The binder in these trials, a nanobody, covers a mixed surface on a DUF1653 domain-containing protein from Parabacteroides goldsteinii. Strands supply mostly hydrophobic side chains, while the neighbouring helices and loops add tyrosines and charges of both signs.

Target sequence: MKHTKEQIEEIRNLLLERELADRVLSSTKTKGKYYLVLNVARDTLNPKGERSIIYIALFGNYDIWVMPEDVFYGSRKVDGINYPMFDYAIEDDEAMDAILSWYDYNKERNNLGDNDDNLKQSW

Starting nanobody: EVQLVESGGGLVQAGGSLRLFCAASGFTVSDYSIAWLRQAPGKRREWVALITSSGSTFYADSVKDRFTISRDNAKNTVSLQMNSLKPEDTAIYFCARDPVAPGSLWGQGTQVTVSS

The two are predicted to dock like this:
């Protein structure tokens, strides 16, 4: 944990107040891997077809990924047991810490201020 | 002007059935994912069922095989058929457009009460 419990509760409460809690995800495949849904996108070559979930890895290089909507909401089978692709992680303190680390990374790179309003504007 | 309105809630005995409706105005339901969620007193809201823009359907384990989500494009509605109802299904039921995306749209909710 790189952040205080007070900071973790602040970001959790902000996400809940902005109705963004459902966007915070944990991997059901790999413990300690967290993601954030950024948006849902249409394909310009197939605008009435299947949409895709755009999400960011809250670790490593903070890569942005795309997953077809039906795959995102679906499940995978491991040893005869079905698992959802993701769990909701709003109550996970490590997920909140990962979000704060992502905010810190962006602040340093983009020379943004120390104001929580910058985090709200990024959403 | 863009809104969702739920209807069809009420009181029903355990083992009974109820059909909820979600009417959309200002947008086309088949262009988005539409979900049903529910919230019982003192509990966090939970996902119940979802139909994607492609028409694929997904259900929470607790309602699978008892609830069916469907879409009527001509009426611009999404419905939830709830069978074999249990007291633990008692909640306010909401429909939502794109609940995981920025700018999600929510209805006011409709009460479902299942008596034992």
């Amino acid at each position: 944990m790189k952040h205080t419990k007070e900071q973790i509760e602040e970001i959790r409460n902000l996400l809940l107040e902005r109705e963004l809690a459902d966007r915070v995800l944990s991997s059901t495949k790999t413990k300690g891997k967290y993601y954030l849904v950024l948006n849902v996108a249409r394909d310009t070559l197939n605008p009435k077809g299947e949409r895709s979930i755009i999400y960011i890895a809250l670790f490593g290089n903070y890569d942005i990924w795309v997953m077809p909507e039906d795959v995102f909401y679906g499940s995978r089978k491991v040893d005869g047991i079905n698992y959802p692709m993701f769990d909701y992680a709003i109550e996970d303190d490590e997920a909140m810490d990962a979000i704060l680390s992502w905010y810190d990374y962006n602040k340093e790179r983009n020379n943004l201020g120390d104001n929580d309003d910058n985090l709200k504007q990024s959403w | 002007e863009v809104q969702l309105v739920e209807s069809g809630g009420g009181l029903v005995q355990a083992g009974g059935s109820l059909r909820l409706f979600c009417a959309a105005s200002g947008f086309t339901v088949s262009d988005y994912s539409i979900a049903w969620l529910r919230q019982a007193p003192g509990k966090r809201r939970e996902w119940v069922a979802l139909i994607t823009s492609s028409g694929s359907t997904f259900y929470a384990d607790s309602v699978k095989d008892r609830f069916t989500i469907s879409r009527d494009n001509a009426k611009n509605t999404v419905s939830l058929q709830m069978n074999s109802l249990k007291p633990e299904d008692t909640a306010i039921y909401f429909c939502a457009r794109d609940p995981v995306a920025p700018g999600s749209l929510w209805g006011q909710g409709t009460q479902v009460t299942v008596s034992s």

Every structure and every effect on binding described here is computed, not measured. Each trial alters the parent, meaning the best design so far. Residues are numbered sequentially along each chain, not by an antibody scheme.

## Trial 1: Position 50

L50H, in CDR2, ranks worse than the starting design, which remains the parent. Both leucine and histidine rest against the target's Tyr73, so the contacts alone do not explain the result. The more polar histidine may be costlier to bury beside that ring.

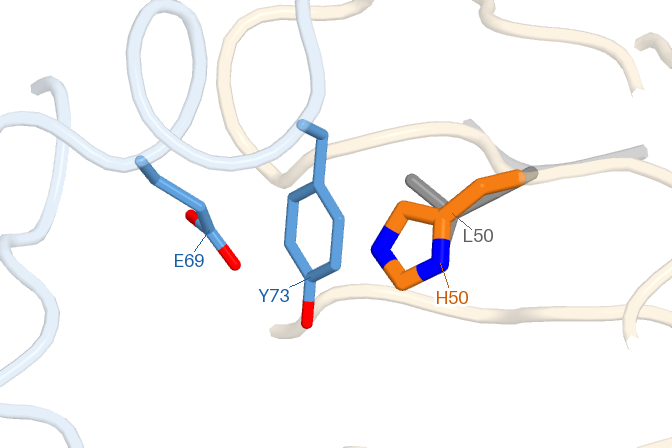
L50H beside target Glu69 and Tyr73, with the old side chain gray, the new one orange and target residues blue. These views use one predicted model apiece and draw its polar contacts as dashes; the description keeps to bonds found in a majority of the models.

## Trial 2: Position 52

T52H is predicted to destabilize the complex greatly and is dropped. The parent's CDR2 threonine lies against target Glu69 and hydrogen-bonds to Asp70. The variant cannot be placed reliably on the target, so crowding by the larger ring is only a possible cause.

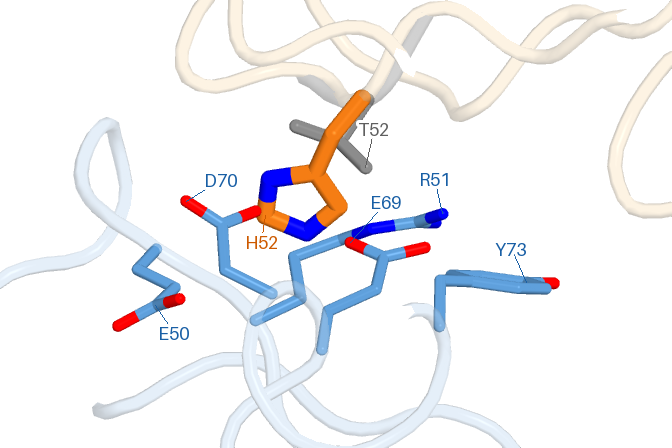
T52H overlaid on the parent's pose, near target Glu69, Asp70 and Tyr73.

## Trial 3: All three CDRs

With S33V, T52L, F58Y and P102R, the modelled interaction gets much weaker, and the parent stays. The first two changes remove hydroxyls from residues that hydrogen-bond to target Arg51, Glu69 and Asp70. P102R introduces a positive charge where proline touches target Arg23. Either could hurt, but there is no dependable structure, and no single change can be blamed.

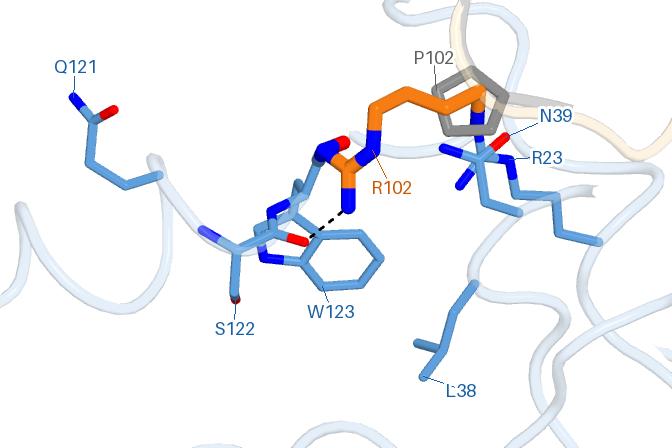
P102R with target Arg23, Leu38 and Asn39.

## Trial 4: Positions 99 and 100

P99Y and V100I, in CDR3, are together predicted to stabilize the complex. Where proline only grazes target Asp22, tyrosine lies against it and hydrogen-bonds to target Tyr88. Isoleucine keeps valine's contacts with target Asp22 and Val37 and, being one carbon larger, also reaches Phe72. Fuller packing probably helps, though the two contributions cannot be separated. Both changes enter the parent.

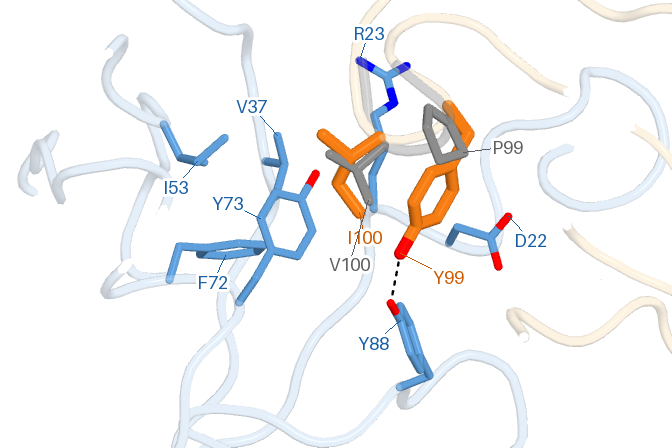
P99Y and V100I among target Asp22, Val37, Phe72 and Tyr88.

## Trial 5: CDR1 and position 58

The combination of D31N, Y32R, S33T and F58M ranks far worse and is discarded. Its binding geometry is uncertain, leaving only the parent's contacts as clues. Binder Asp31 forms a salt bridge with target Lys48, and binder Tyr32 sits near target Arg42 and Arg51, so removing an acid and adding an arginine plausibly suits this basic patch poorly. F58M also takes away a ring that meets target Tyr73.

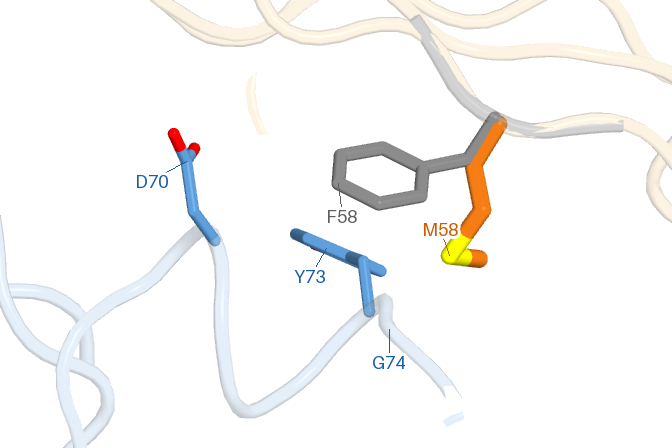
F58M superimposed on the parent's pose, with target Asp70, Tyr73 and Gly74.

## Trial 6: Position 100

I100E makes the modelled interaction much weaker. Glutamate gains a hydrogen bond to target Tyr88 but gives up Val37 and Phe72, while remaining against the acidic Asp22. Lost hydrophobic contact and charge repulsion probably outweigh the new bond. Isoleucine stays.

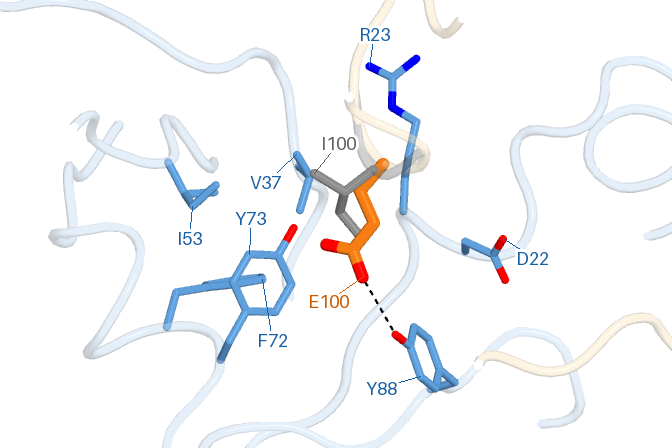
I100E with target Asp22, Val37, Phe72 and Tyr88.

## Trial 7: Position 101

A101Y ranks better and becomes the parent. Alanine at this CDR3 position hardly reaches the target, whereas tyrosine spreads over target Val37, Asn39, Val40, Ile53 and Glu69, hydrogen-bonding to the last. Binder Tyr99 also gains a hydrogen bond to target Asp22, although binder Ser33 loses its bonds to target Arg51 and Glu69. Covering the hydrophobic strand residues with a large ring appears to be worth that price.

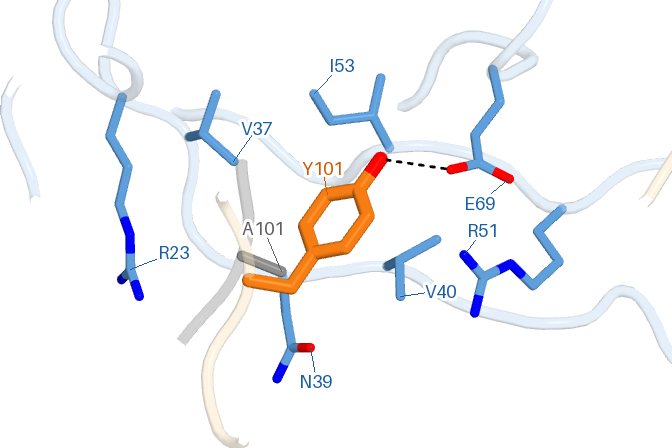
A101Y with target Val37, Asn39, Val40, Ile53 and Glu69.

## Trial 8: Pairs in CDR2 and CDR3

Together, T52L, F58Y, I100V and Y101L are predicted to destabilize the complex severely, and none is kept. In CDR2, position 52 loses its hydrogen bond to target Asp70, while the new Tyr58 bonds to that residue. In CDR3, valine makes only glancing contact, and leucine retains target Asn39 and Val40 but not Val37, Ile53 or Glu69. The smaller CDR3 footprint is a plausible contributor.

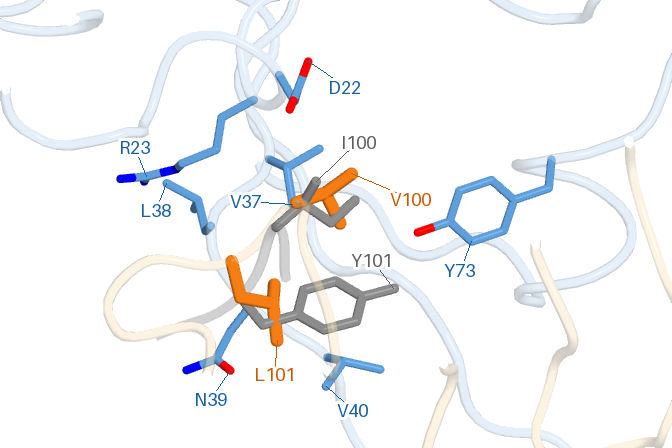
Y101L and I100V near target Arg23, Val37, Asn39 and Val40.

## Trial 9: Positions 99 and 102

The modelled interaction gets far weaker with Y99I and P102I, so the parent is unchanged. Binder Ile99 finds no lasting partner, forfeiting tyrosine's packing and hydrogen bond with target Asp22. Binder Ile102 keeps target Asn39 but loses Arg23. These target residues are polar, and isoleucine's side chain has no hydrogen bonds to offer them.

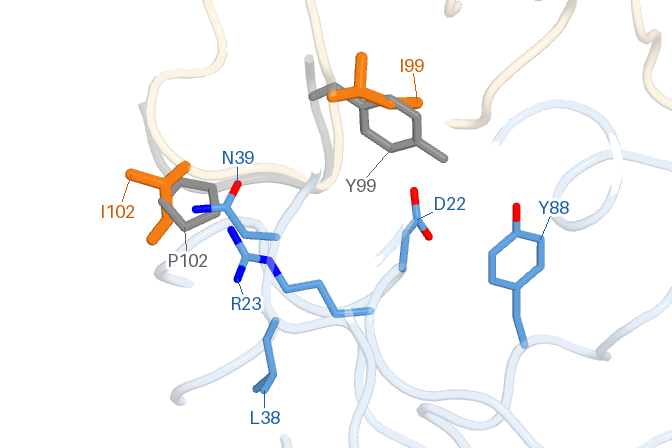
Y99I and P102I with target Asp22, Arg23 and Asn39.

## Trial 10: Three serines and a proline

S33M, S56N, P102N and S104A are jointly predicted to stabilize the complex, and all four are carried forward. In CDR3, Asn102 hydrogen-bonds to target Arg23 and makes a backbone hydrogen bond with Asn39. In CDR2, Asn56 preserves serine's bond to target Asp70 and adds packing against it. Binder Met33 only brushes the target, and position 104 has no persistent contact before or after.

Elsewhere, framework Trp106 now meets target Glu19, while a few contacts lapse, including that of binder Ile100 with target Phe72. The new hydrogen bonds are an attractive explanation, but no change is tested alone.

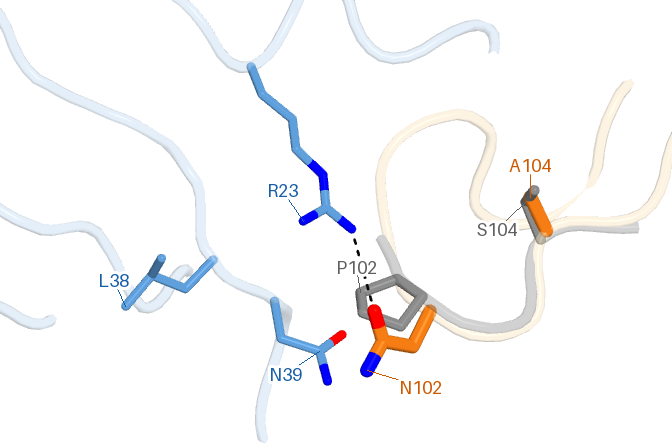
P102N and S104A, with target Arg23, Leu38 and Asn39.

## Trial 11: Position 58

F58W ranks far worse, and phenylalanine is retained. Tryptophan still touches target Tyr73 and Gly74, adding Ser75 and a hydrogen bond to the Tyr73 backbone. However, both it and binder Asn56 lose hold of target Asp70, and the salt bridge from binder Asp31 to target Lys48 disappears. The bigger ring seems to make its contacts at the expense of others.

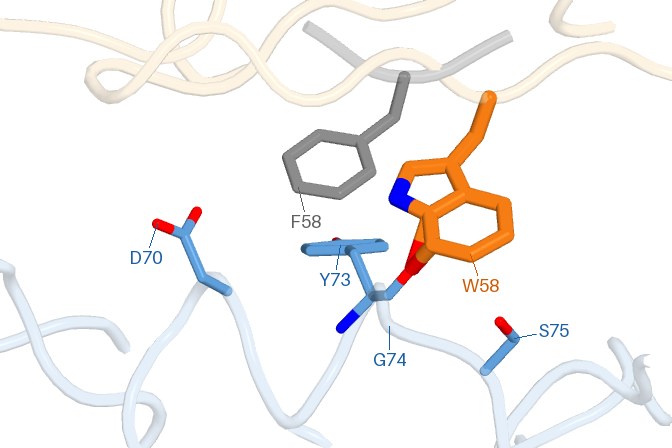
F58W beside target Asp70, Tyr73, Gly74 and Ser75.

## Trial 12: Positions 52, 53, 99 and 102

Combining T52M, S53R, Y99P and N102E greatly weakens the modelled interaction, and the set is dropped. Methionine lacks threonine's hydrogen bond to target Asp70. Arginine bonds to the backbone of target Gly49 but brings its charge close to Arg42 and Arg51. In CDR3, the hydrogen bonds from positions 99 and 102 to target Asp22, Arg23 and Asn39 vanish. Repulsion and lost bonds may both contribute.

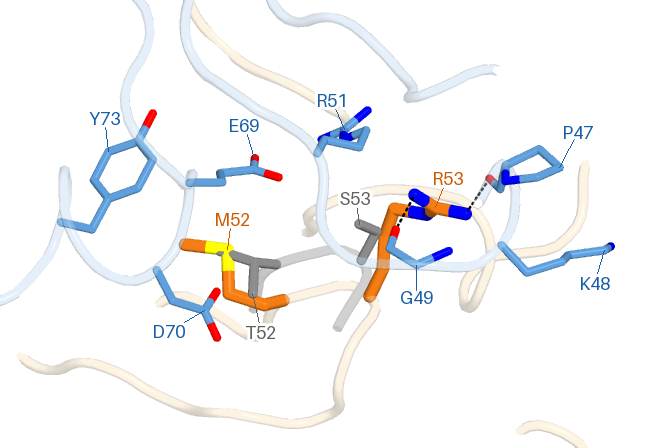
S53R and T52M near target Gly49, Arg51, Glu69 and Asp70.

## Trial 13: Positions 31 and 101

A large destabilization is predicted for D31G with Y101E, so neither is adopted. Glycine keeps the backbone hydrogen bond to target Arg42 but cannot pair with Lys48. Glutamate forms a salt bridge with target Arg51, yet surrenders tyrosine's contacts with Val37 and Ile53 and its bonds to Glu69 and Tyr73. One new charge pair apparently cannot repay these combined losses.

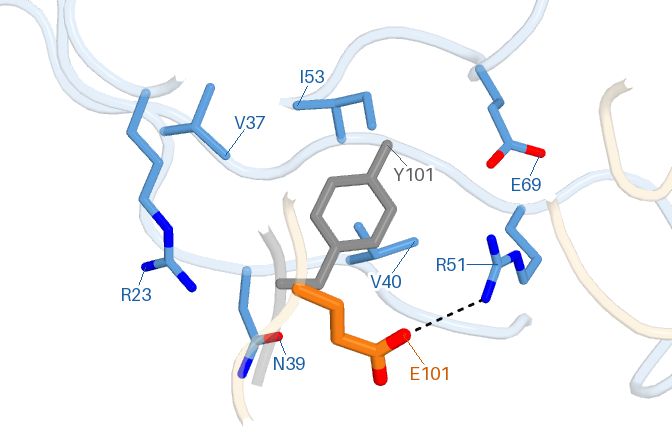
Y101E among target Val37, Val40, Arg51, Ile53 and Glu69.

## Trial 14: Positions 52 and 53

T52Y with S53H ranks far below the parent and is set aside. No trustworthy arrangement of the complex emerges. Two rings may be too bulky where small CDR2 residues face target Glu69 and Asp70, a reading consistent with the other replacements of binder Thr52, all larger than threonine.

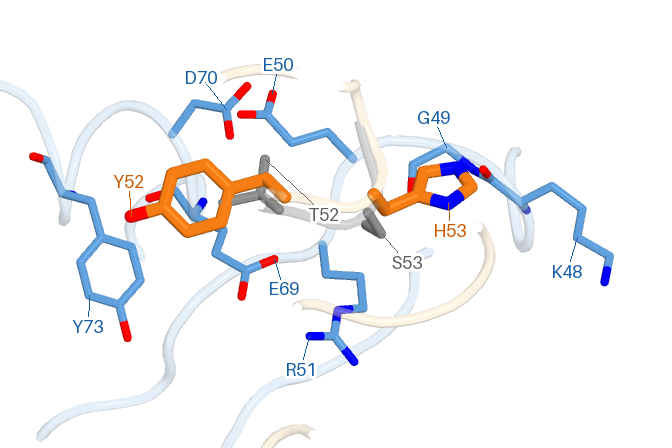
T52Y and S53H laid over the parent's pose, near target Arg51, Glu69 and Asp70.

## Trial 15: Positions 32 and 58

Y32M and F58L leave the modelled interaction much weaker, and the parent stands. Position 32 in CDR1 stays on the fringe of target Arg42 and Arg51, but its neighbour Asp31 loses the salt bridge to target Lys48. Leucine touches only target Tyr73, where phenylalanine also covers Asp70 and Gly74. Either loss could matter.

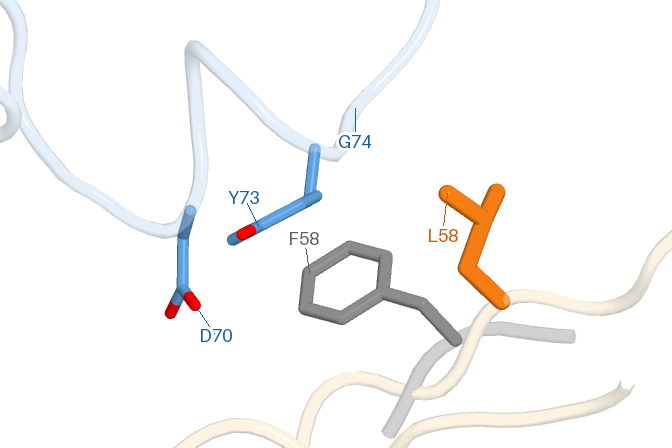
F58L with target Asp70, Tyr73 and Gly74.

## Trial 16: Positions 31, 33, 58 and 101

D31S, M33V, F58Y and Y101V are predicted to destabilize the complex markedly and are not kept. Binder Val33 gains contact with target Tyr73, and binder Tyr58 hydrogen-bonds to target Asp70. Against that, serine loses the salt bridge to target Lys48, and valine at 101 reaches only target Asn39 and Val40. The losses seem to dominate, although the effect of each change is unresolved.

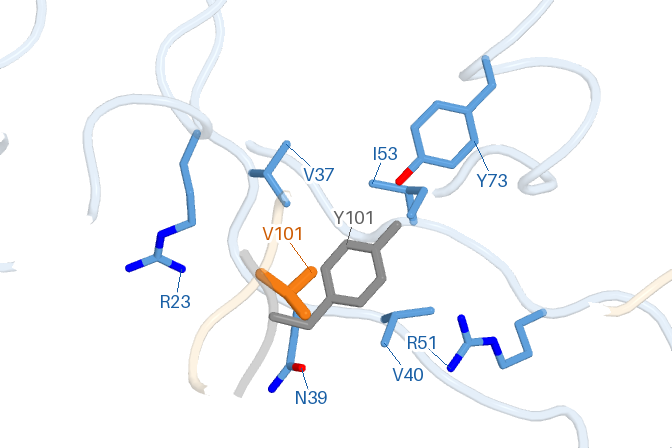
Y101V with target Val37, Asn39, Val40 and Ile53.

## What the target wants

The best design comes from trial 10. It carries S33M, S56N, P99Y, V100I, A101Y, P102N and S104A, ranks far better than the start and has a confidently predicted interface.

Final nanobody: EVQLVESGGGLVQAGGSLRLFCAASGFTVSDYMIAWLRQAPGKRREWVALITSSGNTFYADSVKDRFTISRDNAKNTVSLQMNSLKPEDTAIYFCARDYIYNGALWGQGTQVTVSS

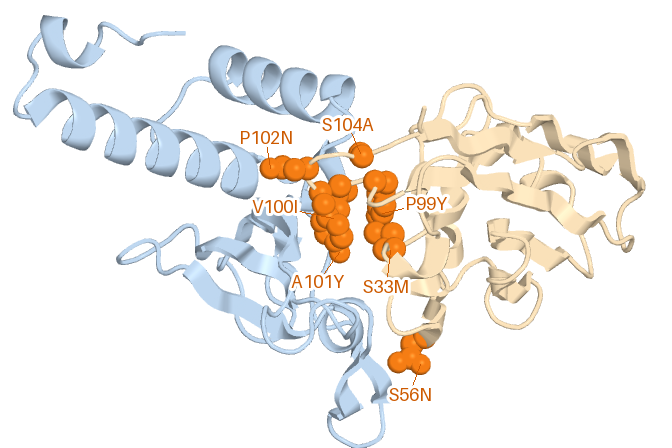
The final complex, with the target pale blue, the binder pale orange and side chains that differ from the start as orange spheres.

The predictions favor a CDR3 that covers the target's hydrophobic strand residues and hydrogen-bonds around them. Single changes support a hydrophobic Ile100 against target Val37 and a large Tyr101 across target Val37, Val40 and Ile53. Grouped changes support polar partners on either side: binder Tyr99 for target Asp22, and binder Asn102 for target Arg23 and Asn39.

In CDR2, they favor a small Thr52, which joins Ser54 and Asn56 in hydrogen-bonding to target Asp70, and nonpolar Leu50 and Phe58 against target Tyr73. The binder's acidic Asp31 and Asp98 pair with target Lys48 and Arg51. Framework Arg44, Arg45 and Trp47 engage target Glu91, Glu19 and Tyr88, though these three and binder Asp98 are never varied.

The predictions argue against bulk at binder position 52, an acid at 100 and tryptophan at 58. Less directly, they discourage smaller side chains at 101 and positive charge near target Arg42 and Arg51. On this surface, an added hydrogen bond or salt bridge often fails to make up for the contacts it displaces.